# Mutating a nanobody against a DUF4279 domain-containing protein

Target, a DUF4279 domain-containing protein from Pseudomonadota: MGALEYSVATLRFFGDDLVPDEISALLSGSPTASRHKGQELKSKNGVVGIAKTGSWRLTATRREPEDLEAQIFEILDQLTQDLSMWAQLSSRYQPDLFCGIFMAKSNDGLALSAKAMLALGQRGISLGLDIYDPTS

Starting nanobody, numbered sequentially along its chain: EVQLVESGGGLVQPGRSLTLSCAASGFLSSDRNFGWYRQAPGKQRELVAAIQDGIIWFADSVKGRFTISRDNAKNSIYLQMNSLRPEDTALYYCARFREFGDIFIVLYWGQGTQVTVSS

Co-folded model of the target and the binder:
């Protein structure tokens, strides 16, 4: 009965030597956020930051109700289909798909198709699920 | 259940140093998001320092004086506070949080440890 309430998903690369434009070029896609190591940052609330490592992130459209599989393909369809480029990147940066899964009920579940699991596996992308109960 | 337990607070003279520690249960080695907040009497809780996905954040008022670090083996995060000033007097909380694009969630707050810098 209960679909999960919503999901968020972000493809992430991290590395001290990560050059965001190089990642974008190899993936043939643009990030939603990126940083180089040493980059200085300033927020509006008088908070300052410095990136201690490089990062490249691509966040899918939030899905309500949950549709993690659609988010996987939303991200991957924006990027190169050339698995040799993915092999280069994944061996160097060990990318992950970091997901927030928000339950509608205390007994909920989600499923990923074999196609989705293969797509992540072929690209060397590990899946990380952060699952939230409905009382939070 | 995850708990965050702060320690190391106390009464100190201006110019001195303290190290706060926060022991956490259920910490994952891949967790990249934790920080220290403080609340002075009658004021809003404010960020002091945080680690967010490889970015170190500081309140402008503590930049250069405070350092945040993590010891994964001990499931602990630390706040080194140098050159303490009376305005640093507050209840200090550690926090574990998540950020997903524009969504920001504090997962857990500690109970707080008091730091008092007497002038």
């Amino acid at each position: 009965m209960g679909a999960l309430e919503y999901s968020v998903a972000t493809l992430r690369f991290f590395g001290d030597d990560l050059v965001p434009d190089e990642i974008s070029a190899l993936l043939s896609g643009s990030p939603t956020a990126s940083r180089h190591k040493g980059q200085e940052l300033k927020s509006k609330n008088g908070v300052v930051g410095i990136a201690k490592t490089g990062s490249w992130r691509l966040t899918a459209t939030r899905r309500e109700p949950e549709d993690l599989e659609a988010q996987i393909f939303e991200i991957l369809d924006q990027l190169t289909q050339d698995l040799s480029m993915w092999a280069q990147l994944s061996s160097r940066y060990q990318p992950d798909l970091f997901c927030g899964i928000f339950m509608a009920k205390s007994n909920d579940g989600l499923a990923l198709s074999a196609k989705a699991m293969l797509a992540l596996g072929q690209r060397g992308i590990s899946l990380g699920l952060d699952i939230y109960d409905p009382t939070s | 259940e995850v708990q965050l337990v702060e320690s190391g607070g106390g009464l100190v003279q201006p110019g001195r140093s303290l190290t706060l520690s926060c022991a956490a249960s259920g910490f994952l080695s891949s967790d990249r998001n934790f920080g220290w907040y403080r609340q002075a009497p009658g004021k809003q809780r404010e960020l002091v320092a945080a680690i967010q996905d490889g970015i170190i954040w500081f309140a402008d008022s503590v930049k250069g004086r405070f350092t945040i670090s993590r010891d994964n083996a001990k499931n602990s995060i630390y706040l080194q506070m140098n050159s303490l000033r009376p305005e640093d007097t507050a209840l200090y909380y550690c926090a574990r949080f998540r950020e997903f694009g524009d969504i920001f969630i504090v997962l857990y707050w500690g109970q707080g440890t008091q730091v008092t810098v007497s002038s």

All structures and effects on binding were computed, and none was tested experimentally.

## Round 1: Trp57 to Gln

In the nanobody's CDR2, Trp57 lay against target Leu41, Val47, Val48 and Gly49. Mutation to Gln greatly reduced predicted binding, so the starting design remained the baseline. The variant could not be placed reliably on the target, but a smaller, polar side chain probably suited this hydrophobic patch poorly.

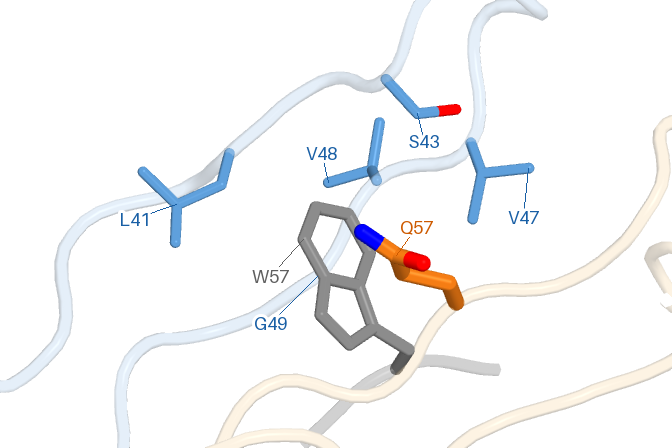
Trp57 to Gln, with the old side chain gray, the new one orange, and target Leu41, Ser43, Val47, Val48 and Gly49 blue. The close-ups each come from a single predicted structure, whose polar contacts are dashed; the description keeps to bonds found in a majority of the models.

## Round 2: Arg98 to Lys

Arg98 in CDR3 touched target Phe98 and formed a salt bridge with target Asp130. With Lys there, the target was expected to be held more weakly, and Arg stayed. Lys kept the bridge but lost Phe98, suggesting that arginine's flat guanidinium group supplied useful packing as well as charge.

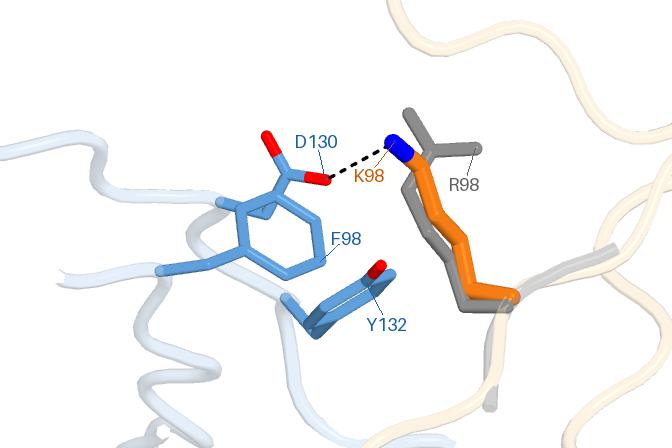
Arg98 to Lys, with target Phe98, Asp130 and Tyr132.

## Round 3: Phe58 to Trp

Phe58 in CDR2 formed a backbone hydrogen bond with target Val48. Against the baseline, the Trp variant ranked higher for predicted binding and was carried forward. Trp kept that bond and rested on target Val48, Gly49 and Ile50, its larger ring apparently covering strand surface that Phe had missed.

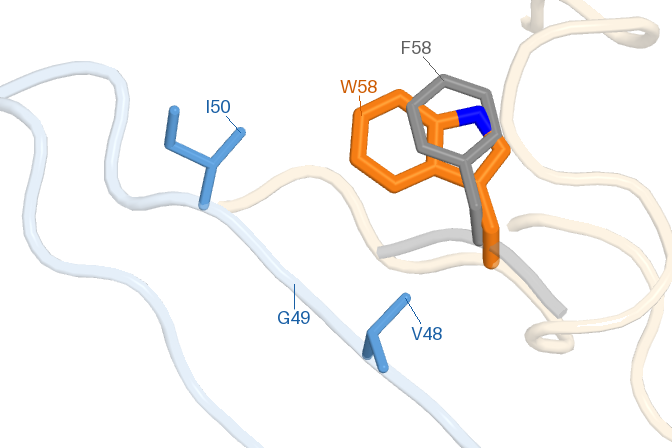
Phe58 to Trp, with target Val48, Gly49 and Ile50.

## Round 4: Ile55 to Val

Ile55 in CDR2 contacted target Leu41 and Ala51. Shortening it to Val did essentially nothing to modeled binding, and the baseline stood. Val retained both partners and also touched target Arg35, so the extra carbon of Ile seemed dispensable.

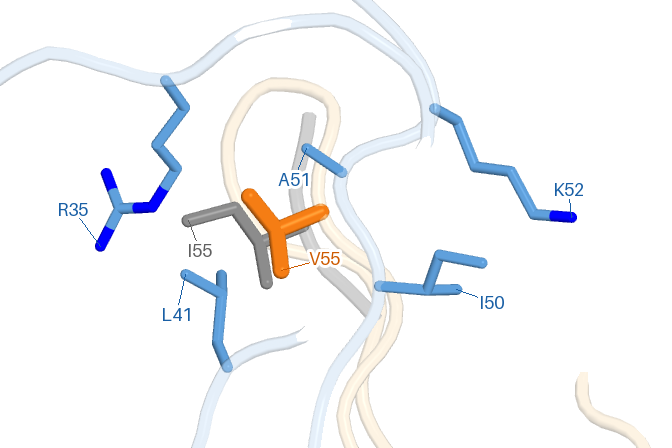
Ile55 to Val, with target Arg35, Leu41 and Ala51.

## Round 5: Gly54 to Asp

Gly54 in CDR2 hydrogen-bonded to the backbone of target Lys52. With Asp substituted, the target was predicted to be held about as tightly, and the mutation was set aside. Asp kept that bond, touched target Phe14, hydrogen-bonded to target Ser55 and formed a salt bridge with target Arg57. The cost of stripping water from its carboxylate may have offset these gains.

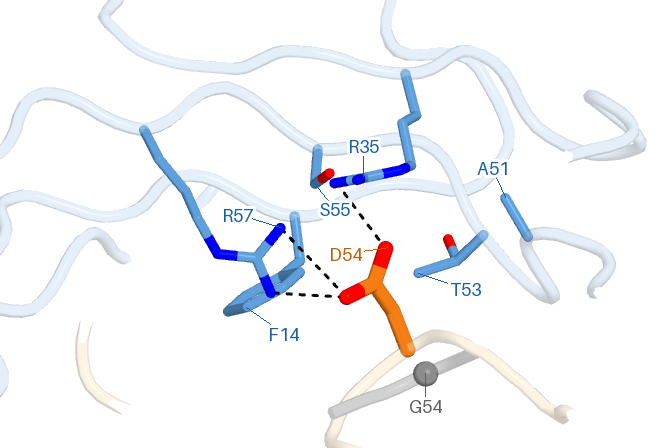
Gly54 to Asp, with target Phe14, Arg35, Ser55 and Arg57.

## Round 6: Trp58 to Tyr

The nanobody's Trp58 covered target Val48, Gly49 and Ile50. Compared with the baseline, the Tyr variant ranked lower for predicted binding and was dropped. Like Phe, Tyr made only the backbone bond to target Val48, which suggested that a single ring was too small here.

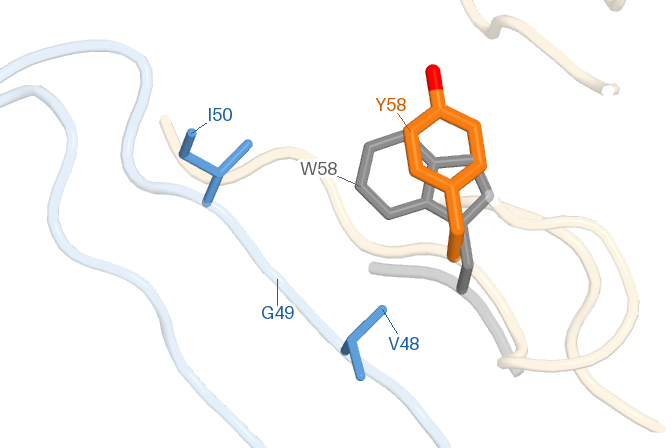
Trp58 to Tyr, with target Val48, Gly49 and Ile50.

## Round 7: Phe100 to Val

Phe100 in CDR3 nestled among target Val8, Phe98, Gly100, Phe102 and Tyr132. Mutation to Val sharply reduced computed binding, so Phe was retained. Val reached only Val8 and Tyr132 and, although hydrophobic, was probably too short to fill this largely aromatic site.

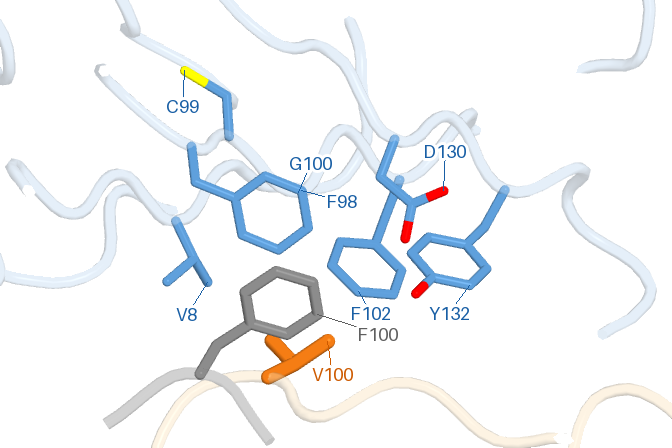
Phe100 to Val, with target Val8, Phe98, Gly100, Phe102 and Tyr132.

## Round 8: Trp57 to Val

The nanobody's Trp57 spanned target Leu41, Val47, Val48 and Gly49. With Val in its place, a weaker hold on the target was predicted, and Trp stayed. Val touched just Val47 and Gly49. Together with the Gln result, this implied that the patch rewarded breadth as well as hydrophobicity.

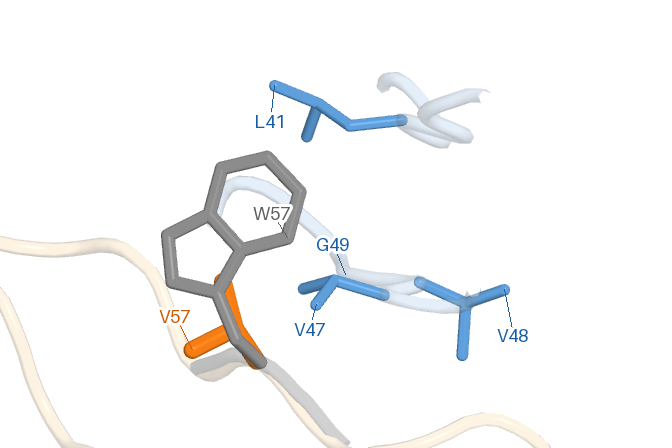
Trp57 to Val, with target Leu41, Val47, Val48 and Gly49.

## Round 9: Asp31 to Tyr

Asp31 in CDR1 had no persistent contact with the target. The Tyr variant ranked far below the baseline for predicted binding and was discarded. Tyr merely grazed target Arg12, Asp96 and Phe98, while the nanobody's Phe100 lost target Phe98, Gly100 and Tyr132. The added bulk may have disturbed CDR3 packing.

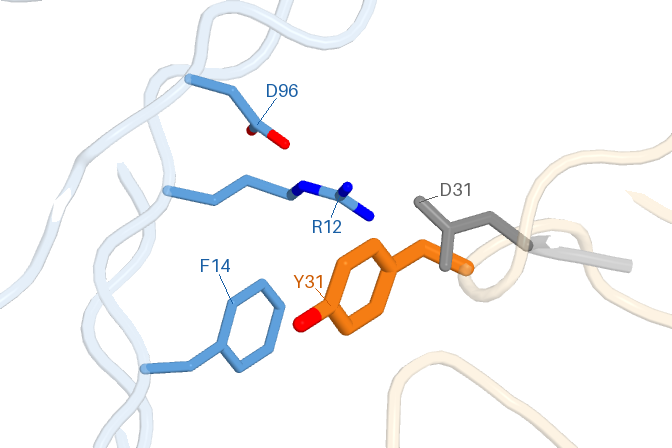
Asp31 to Tyr, with target Arg12, Phe14 and Asp96.

## Round 10: Gln52 to Ala and Gly54 to Asp

In CDR2, Gln52 lacked a stable target contact, and Gly54 bonded to the backbone of target Lys52. Changing them to Ala and Asp, respectively, improved predicted binding, and both mutations entered the baseline.

Ala52 gained a backbone hydrogen bond to target Lys52. Asp54 formed salt bridges with target Arg35 and Arg57, touched target Phe14, and hydrogen-bonded to target Lys52, Thr53 and Ser55. Since Asp54 alone had been neutral, trimming Gln52 may have let the loop settle closer. Ala52 was never tried alone, so whether it needed Asp54 remained unknown.

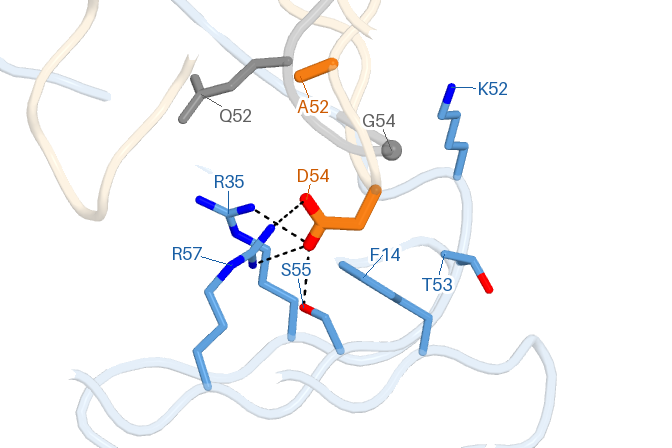
Gln52 to Ala and Gly54 to Asp, with target Phe14, Arg35, Lys52, Thr53, Ser55 and Arg57.

## Round 11: Ile105 to Trp

Ile105 in CDR3 leaned on target Phe102. With Trp there, the target was expected to be held far more weakly, and Ile was kept. Trp found no lasting contact, and the nanobody's Asp54 lost its backbone bond to target Thr53. The large ring probably did not fit and shifted the interface.

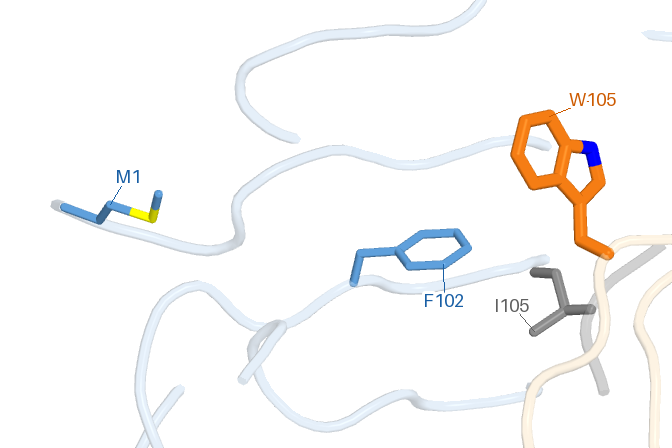
Ile105 to Trp, with target Met1 and Phe102.

## Round 12: Asp53 to Ala

Asp53 in CDR2 formed a salt bridge with target Arg12 and touched target Phe14. Against the baseline, the Ala variant ranked lower for modeled binding and was not adopted. Ala kept Phe14 but could not pair with Arg12, the likely cause. The bridge from nanobody Arg98 to target Asp130 also disappeared.

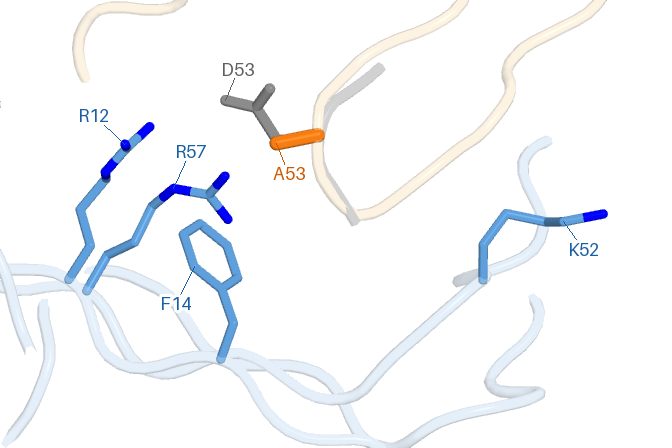
Asp53 to Ala, with target Arg12, Phe14, Lys52 and Arg57.

## Round 13: Glu99 to Arg and Leu107 to Tyr

In CDR3, Glu99 brushed target Phe98, and Leu107 rested on target Tyr132. Mutating them to Arg and Tyr, respectively, greatly reduced predicted binding, and neither was kept. Tyr107 still met Tyr132, whereas Arg99 lay near target Arg35, and CDR2 lost some backbone bonds. Repulsion between the arginines was plausible, but the mutations' effects could not be separated.

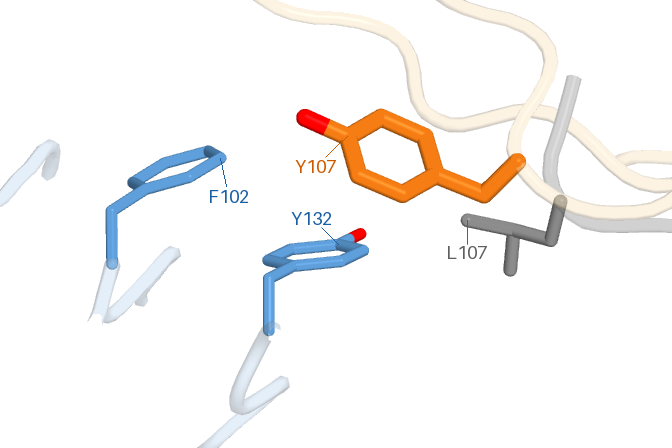
Leu107 to Tyr, with target Phe102 and Tyr132.

## Round 14: Ile55 to Asp

The nanobody's Ile55 now contacted target Arg35, Leu41, Gly49, Ile50 and Ala51. With Asp substituted, a looser hold was predicted, and the baseline was unchanged. Asp gained a salt bridge with Arg35 but lost Gly49 and Ile50. The ion pair apparently did not compensate for putting a charge on a mostly nonpolar surface.

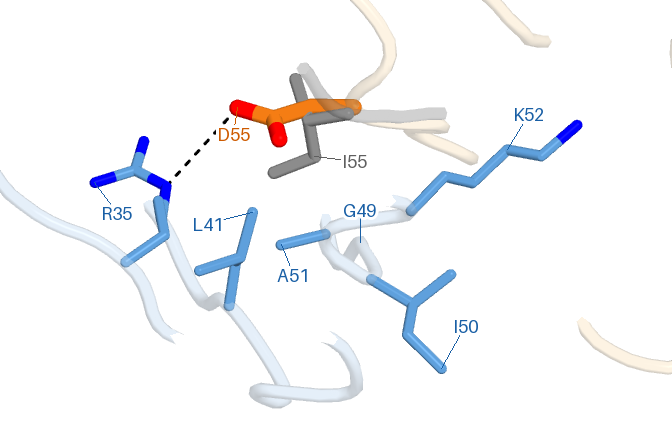
Ile55 to Asp, with target Arg35, Leu41, Gly49, Ile50 and Ala51.

## Round 15: Trp58 to Tyr and Arg98 to Tyr

The nanobody's Trp58 touched target Ile50 and bonded to target Val48, while its Arg98 engaged target Phe98 and Asp130. The double Tyr variant ranked below the baseline for predicted binding and was dropped. Tyr58 kept only the backbone bond. Tyr98 lay against target Val8, Phe98, Gly100 and Tyr132, and nanobody Arg96 took over the bridge to Asp130. Tyr58 had been unfavorable in round 6, so the contribution of Tyr98 was unclear.

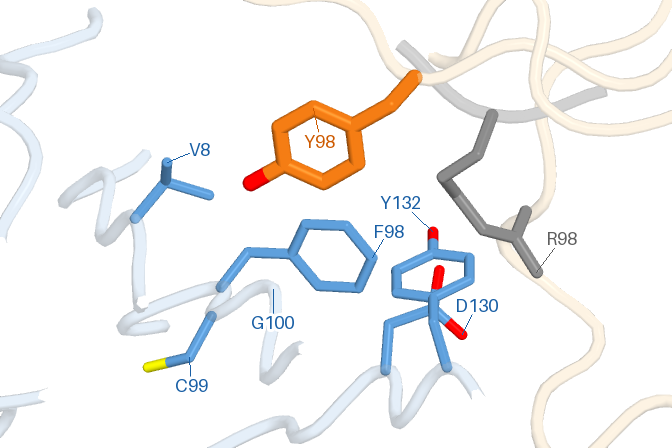
Arg98 to Tyr, with target Val8, Phe98, Gly100, Asp130 and Tyr132.

## Round 16: Ile55 to Val

The nanobody's Ile55, touching target Arg35, Leu41, Gly49, Ile50 and Ala51, was again changed to Val, now alongside Ala52 and Asp54. The mutation improved predicted binding over the baseline and was adopted. Val kept all those partners except Ile50, so the contacts did not explain the gain. Given the neutral result in round 4, the benefit probably depended on the altered neighbors.

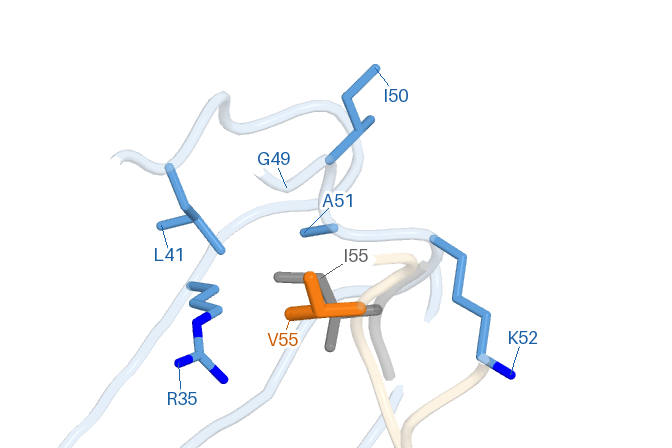
Ile55 to Val, with target Arg35, Leu41, Gly49, Ile50 and Ala51.

## Gln52 to Ala, Gly54 to Asp, Ile55 to Val and Phe58 to Trp combined

The best design carried these four CDR2 mutations. It ranked far above the start for predicted binding, and its interface was modeled with confidence.

Final sequence: EVQLVESGGGLVQPGRSLTLSCAASGFLSSDRNFGWYRQAPGKQRELVAAIADDVIWWADSVKGRFTISRDNAKNSIYLQMNSLRPEDTALYYCARFREFGDIFIVLYWGQGTQVTVSS

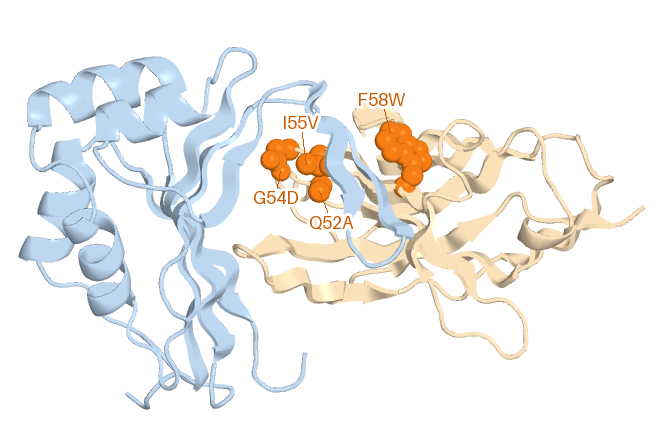
The final complex, with the target pale blue, the nanobody pale orange and the mutated side chains as orange spheres.

The predictions favored a CDR2 whose backbone paired with target Gly46, Val48, Ile50 and Lys52. Along that strand, they preferred Trp at nanobody positions 57 and 58 and a compact hydrophobic residue at 55. Facing the target's arginines, they favored Asp at 53, and Asp at 54 when accompanied by Ala at 52. In CDR3, they preferred Arg at 98 for charge and packing, an aromatic Phe at 100, and the modestly sized Ile at 105.

They disfavored smaller side chains at nanobody positions 57, 58 and 100, a negative charge at 55, loss of the charge at 53, bulky rings at 31 and 105, and Arg99 combined with Tyr107.